Client: My target is a spore coat protein from Bacillales: MAKQLATHEMLEVHELLTFKTSCVTKAVAMRELVKDDKLRQIMDEDVQDSIKAIEDLKSILEKQK

The starting binder is a nanobody: QVQLVETGGGLVQPGGSLRLSCTASGFTSDFYIMNWVRQAPGKGLEWLSSILSIGDATTYADSVKGRFTISRDNAKNTLYLQMNSLQPDDTAVYFCARLDLSSKYFPRLYWGQGTQVTVSS

The two are predicted to dock like this:
Amino acid sequence: MAKQLATHEMLEVHELLTFKTSCVTKAVAMRELVKDDKLRQIMDEDVQDSIKAIEDLKSILEKQK
Amino acid sequence: QVQLVETGGGLVQPGGSLRLSCTASGFTSDFYIMNWVRQAPGKGLEWLSSILSIGDATTYADSVKGRFTISRDNAKNTLYLQMNSLQPDDTAVYFCARLDLSSKYFPRLYWGQGTQVTVSS
């Protein structure tokens, strides 16, 4: 059932995971500096979406062993 | 109670090297991001590097890429930042920061107290 990813596909998933890791940390930190309630809410939704993406990318890599 | 403690700061000459450590205690999650951040005198926070708790997913700010290396030792619950080719502009208080991704609540960014790095003749 589980199909192995090609080497370049695994590297692309890893690069995307690395990128999102940095982005979510910066977003949480920047959110603390933002005073506008509406912008904070947009950032909160973005952070939650990014955490889910990180979990999904992690799961993909774990399935490749 | 959770705690992050940075050590390893000090005075170093331009071109020198330092290794910072950050020891974590009290945390229970295994899905988190560790970070190094610095604040130079009179400036805002600058994000330097991040590492995910699993695998080897690391990132670096352009200002330190190639000179700084983030790593961790899971057995010691310790995060490291190896800093090479230090220049006066690297003078700052260096913080480690932890973002827990496993919480059912909105994630929190936990900070250590910081350690001073001074690069000067």

Where does it sit?

Consultant: It lies across the target's helices. With each chain numbered sequentially, not by an antibody scheme, binder F31 in CDR1 rests on target I54, E55 and K58. CDR2 covers target H14, L17 and T18, while CDR3 meets a hydrophobic stretch that includes target V24, V28, V47 and I51. All structures and binding changes here are computed, not measured, and reflect how a structure prediction model rates each variant's interface.

Client: The first round pairs L52I with D56T in CDR2. What happens?

Consultant: Predicted affinity is about the same, so the parent sequence, meaning the best design so far, stays. Originally L52 touches target L17 and D56 hydrogen-bonds to target H14. The variant cannot be placed reliably, so its contacts are unknown.

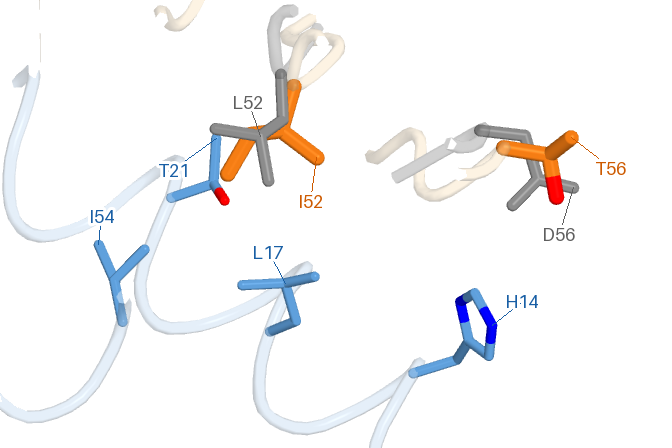
L52I and D56T near target H14, L17, T21 and I54, with old side chains gray, new ones orange and target residues blue. Throughout, dashed lines are the polar contacts of just the one model drawn; the discussion ignores those that don't recur across predictions.

Client: What about P107V in CDR3?

Consultant: Predicted affinity holds level, and proline stays. Valine covers target V47 and I51 as proline does, and adds a backbone hydrogen bond to target R31. Among other shifts, neighboring F106 loses target R31 and D44, so the changes may cancel.

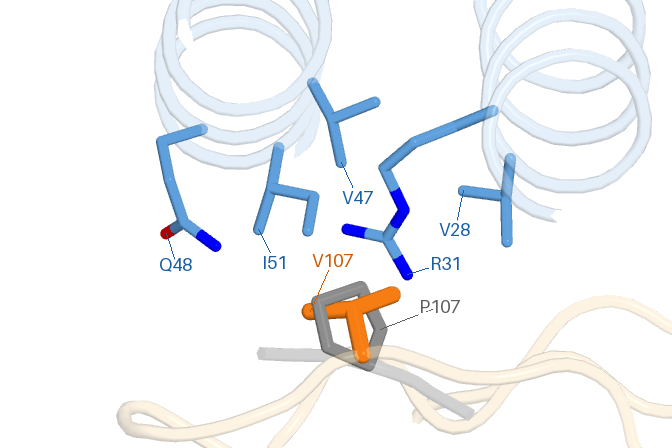
P107V with target V28, R31, V47, Q48 and I51.

Client: And D56S, back in CDR2?

Consultant: There is no real predicted change, and the swap is dropped. The shorter serine only grazes target H14, giving up aspartate's hydrogen bond at no apparent cost.

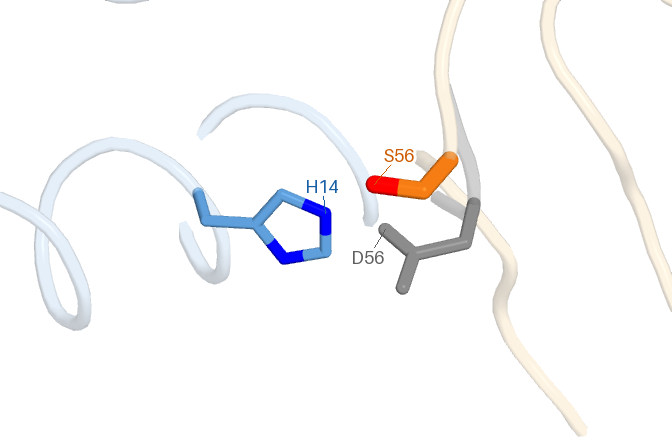
D56S beside target H14.

Client: How does a large side chain fare there, with D56Y?

Consultant: Predicted affinity is again steady, leaving the parent sequence in place. Tyrosine lies against target H14, so ring packing replaces the hydrogen bond without a net benefit.

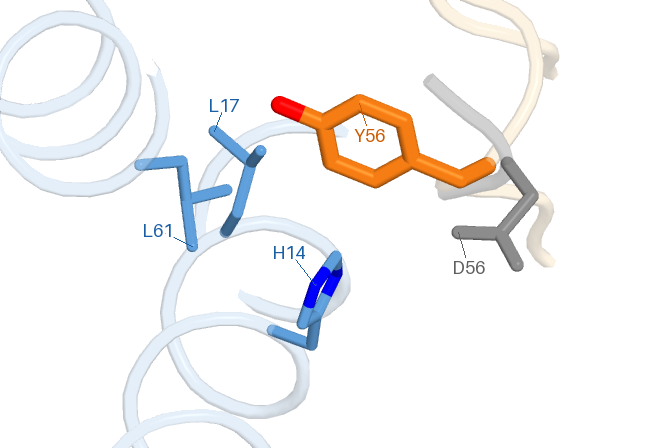
D56Y with target H14, L17 and L61.

Client: And D56N?

Consultant: It is a predicted tie, so D56 remains. Asparagine, aspartate's neutral counterpart, makes only faint contact with target H14. Together these swaps suggest that neither the charge nor that hydrogen bond matters much in this parent sequence.

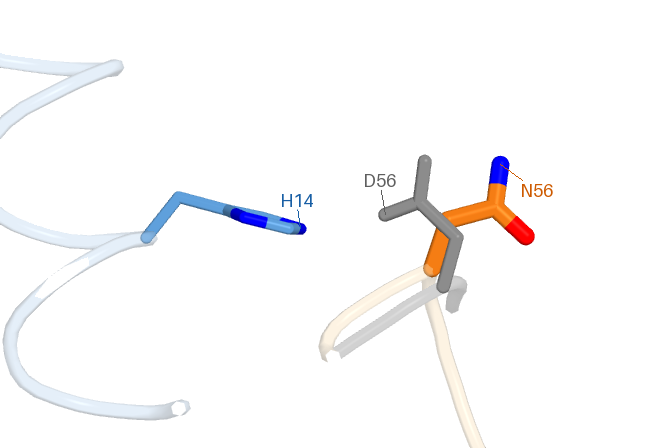
D56N beside target H14.

Client: What does I54S do in the binder's CDR2?

Consultant: Predicted affinity rises, and the swap enters the parent sequence. Serine sits against target K58, as isoleucine did. Meanwhile, binder L52 reaches the target's own I54, and D56 gains a backbone hydrogen bond to target H14. A small polar residue may suit the charged lysine better and let the loop settle closer.

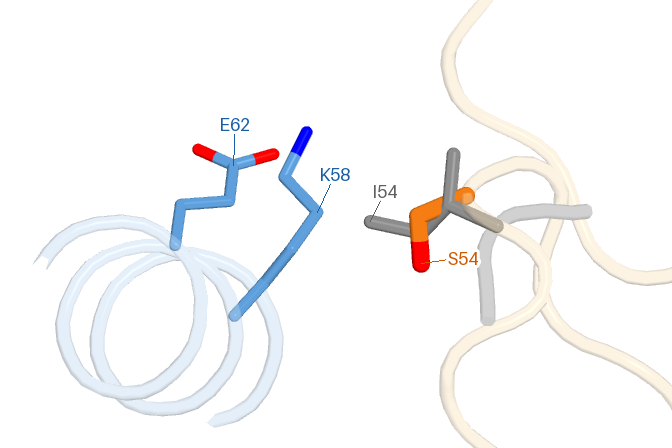
Binder I54S near target K58 and E62.

Client: How about L109N in CDR3?

Consultant: Predicted affinity hardly moves, so it is not kept. Leucine's packing on target A29 gives way to a light brush with target V28. Binder F31 and D56 pick up target I51 and L61 respectively, but N35 and L99 lose target T25, which looks like an even trade.

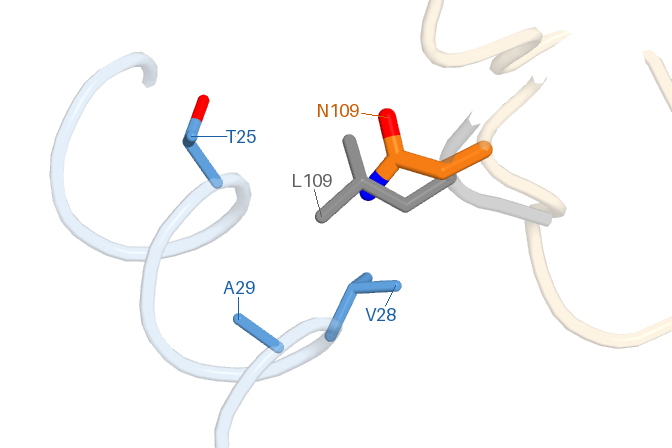
L109N with target T25, V28 and A29.

Client: What if L52I is made without the swap at 56?

Consultant: Predicted affinity falls, and leucine is retained. L52 now nestles against target L17, I54 and K58, whereas isoleucine only skims them, and binder S54 loses target K58 too. Isoleucine is the same size but branches nearer the backbone, which probably fits less well. The earlier, neutral pairing had a different parent sequence and a second swap, so the cost may depend on context.

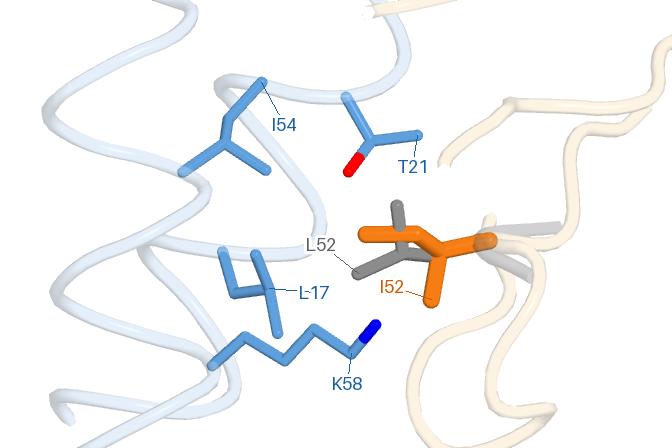
L52I among target L17, T21, I54 and K58.

Client: This round combines I33Q in CDR1 with F106R in CDR3. What comes of it?

Consultant: It brings a predicted loss, and both are discarded. In the parent sequence, I33 leans on target T21, while F106 has no consistent contact at this stage. The variant has no dependable modelled position. Making two hydrophobic side chains polar could weaken packing, but neither swap can be singled out.

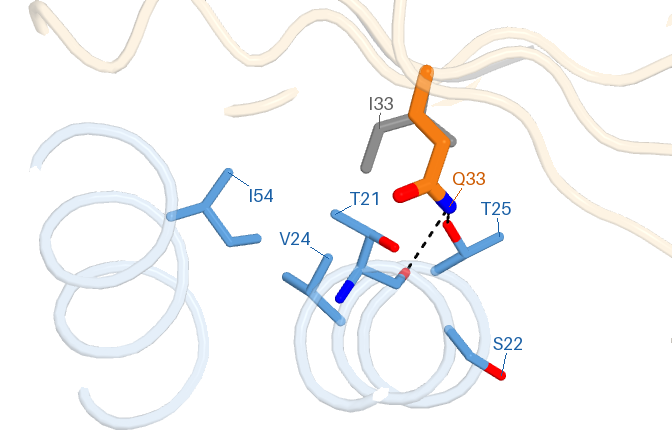
I33Q near target T21, S22, V24, T25 and I54.

Client: And S50V with L52F, both in CDR2?

Consultant: Predicted affinity decreases, so neither is carried forward. S50 lies just within reach of target T21 and S22, and L52 fits against target L17, I54 and K58. Phenylalanine may be too bulky there, but the new arrangement is uncertain and valine could share the blame.

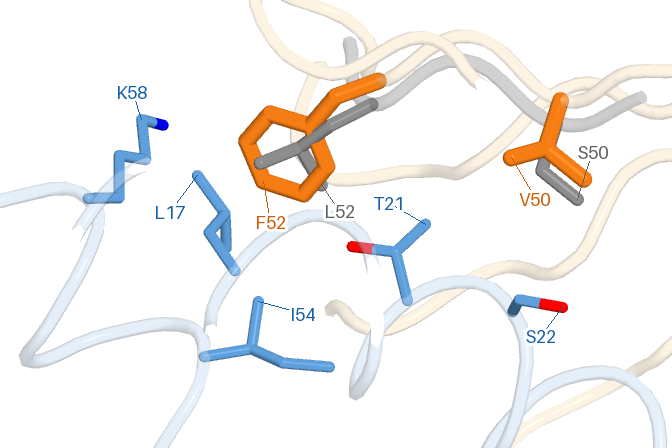
S50V and L52F with target L17, T21, S22, I54 and K58.

Client: What does S50K give?

Consultant: Predicted affinity is essentially unchanged, and serine stays. The longer lysine packs against target T21 and S22 and hydrogen-bonds to the latter. However, binder N35 loses target T25 and framework W47 loses target K26, possibly offsetting the new contacts.

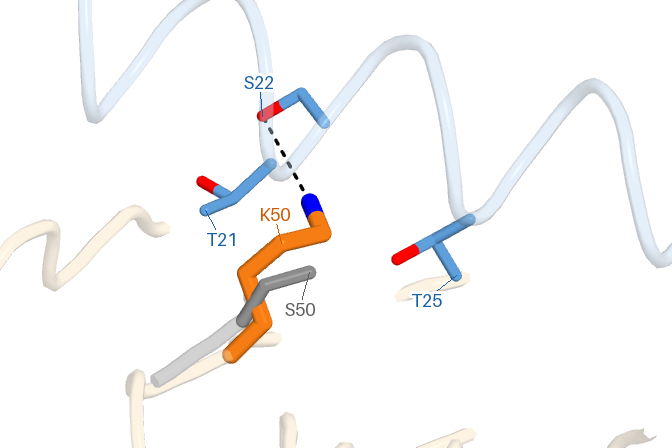
S50K beside target T21, S22 and T25.

Client: How does F31Q in CDR1 turn out?

Consultant: Predicted affinity falls, so phenylalanine is kept. Its ring spreads over target I54, E55 and K58, while glutamine offers just a hydrogen bond to K58. Even charged residues have nonpolar carbon stems, and covering those along with the isoleucine seems worth more than that bond.

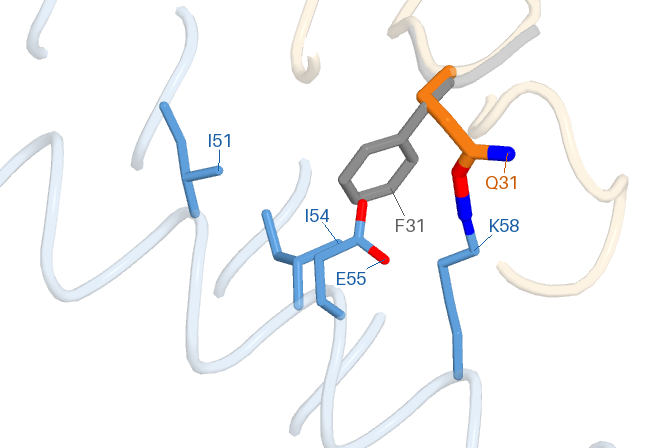
F31Q with target I51, I54, E55 and K58.

Client: What about S53D in CDR2 together with L109Q in CDR3?

Consultant: Predicted affinity increases, and both join the parent sequence. Serine had no stable partner, but aspartate forms a salt bridge with the positively charged target K58. Glutamine gives up leucine's contact with target A29. Elsewhere, binder F31 gains target I51, D56 gains target L61, and Y105 makes a backbone hydrogen bond to target Q48, while N35 and W47 let go of target T25 and K26.

The salt bridge is a plausible cause, since the similar L109N was neutral, but neither swap appears alone.

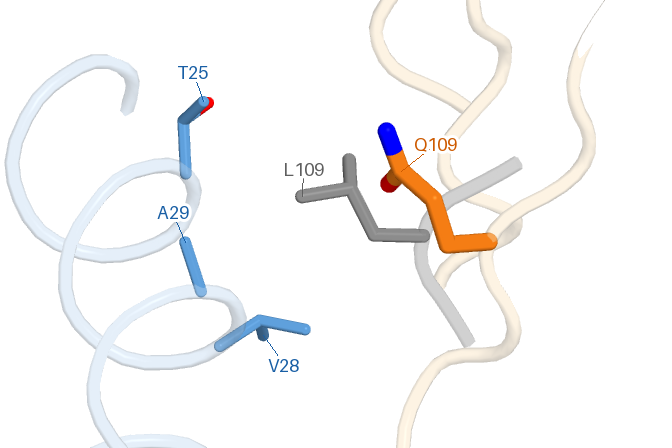
L109Q near target T25, V28 and A29.

Client: And L101D with Y105W, both in CDR3?

Consultant: The predicted loss is large, and the pair is rejected. In the parent sequence, L101 rests on target I51 and Y105 has its backbone bond to target Q48. No trustworthy placement emerges for the variant. Pressing a charge against a hydrophobic isoleucine is likely costly, because it must shed water without finding a partner, though the bulkier tryptophan may also contribute.

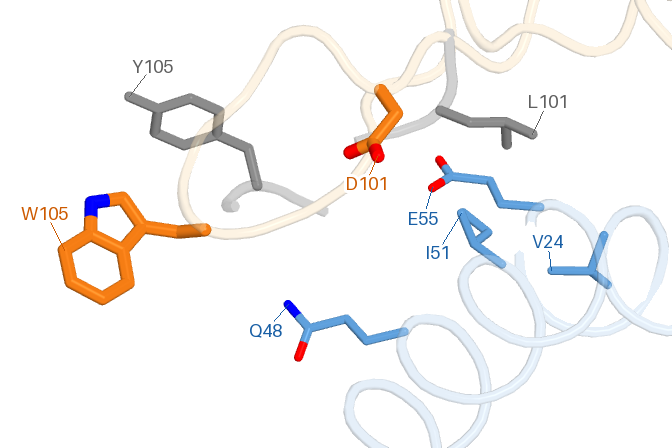
L101D and Y105W with target V24, Q48, I51 and E55.

Client: Staying in CDR3, what does S103L do?

Consultant: It gives a predicted gain and is carried forward. Serine scarcely reaches target Q48, whereas leucine lies across target I51, K52 and E55. It probably extends the hydrophobic cover that binder F31, L101 and P107 already give target I51.

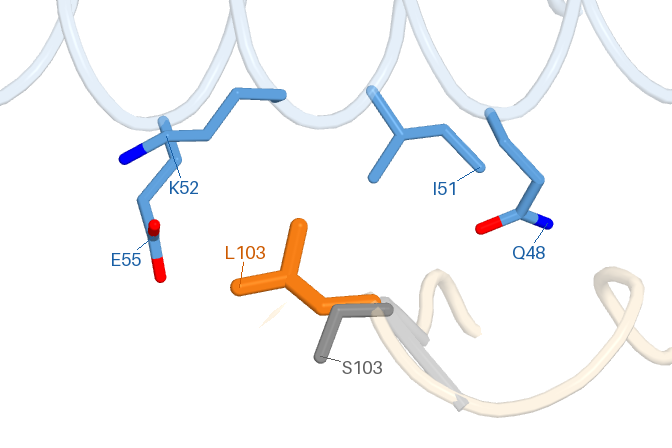
S103L with target Q48, I51, K52 and E55.

Client: And A57L in CDR2?

Consultant: Predicted affinity decreases, so alanine stays. Leucine keeps alanine's contacts with target L17 and T18 and adds H14. Yet binder F31 and S54 both lose target K58, and D56 loses its backbone bond to target H14. The extra bulk may lever those residues away from the target.

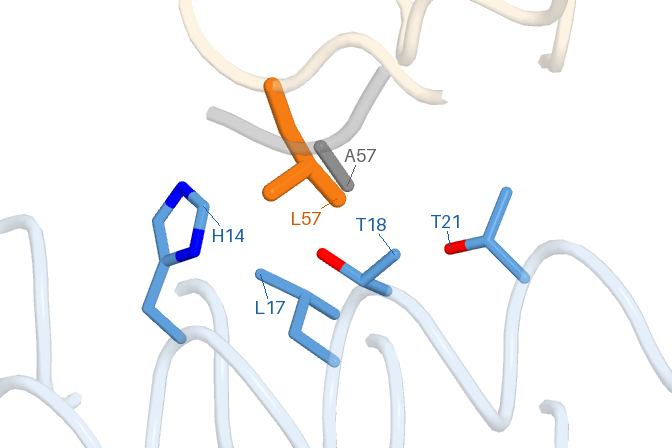
A57L beside target H14, L17, T18 and T21.

Client: Which design comes out best overall?

Consultant: The one carrying S53D, I54S, S103L and L109Q: QVQLVETGGGLVQPGGSLRLSCTASGFTSDFYIMNWVRQAPGKGLEWLSSILDSGDATTYADSVKGRFTISRDNAKNTLYLQMNSLQPDDTAVYFCARLDLSLKYFPRQYWGQGTQVTVSS

Its predicted gain over the start is large, although confidence in the modelled interface is only moderate.

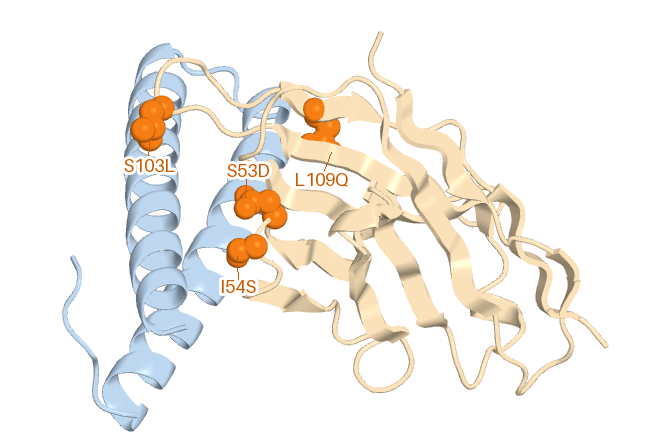
The final complex, with the target pale blue, the binder pale orange and the side chains changed by S53D, I54S, S103L and L109Q as orange spheres.

Client: So what does this target want from a binder?

Consultant: The predictions favor hydrophobic side chains around target I51, supplied by the binder's aromatic F31, leucines at 101 and 103, and P107. In the final model, binder L99 and F106 continue that cover toward target V28 and V47, though their individual contributions are untested.

In CDR2, they favor leucine at 52 against target L17 and I54, small residues at binder positions 54 and 57, and probably an acid at 53 to pair with target K58. Binder position 56 tolerates varied side chains in the early rounds, although D56 ends up in a salt bridge with target K65. Position 109 accepts a polar residue.

They disfavor trading the ring at 31 for glutamine, reshaping L52 and enlarging A57. With less certainty, because those swaps come in pairs, they also argue against a charge at 101 and against making 33 and 106 polar together. An added contact tends to bring no predicted gain when it costs neighboring residues their own.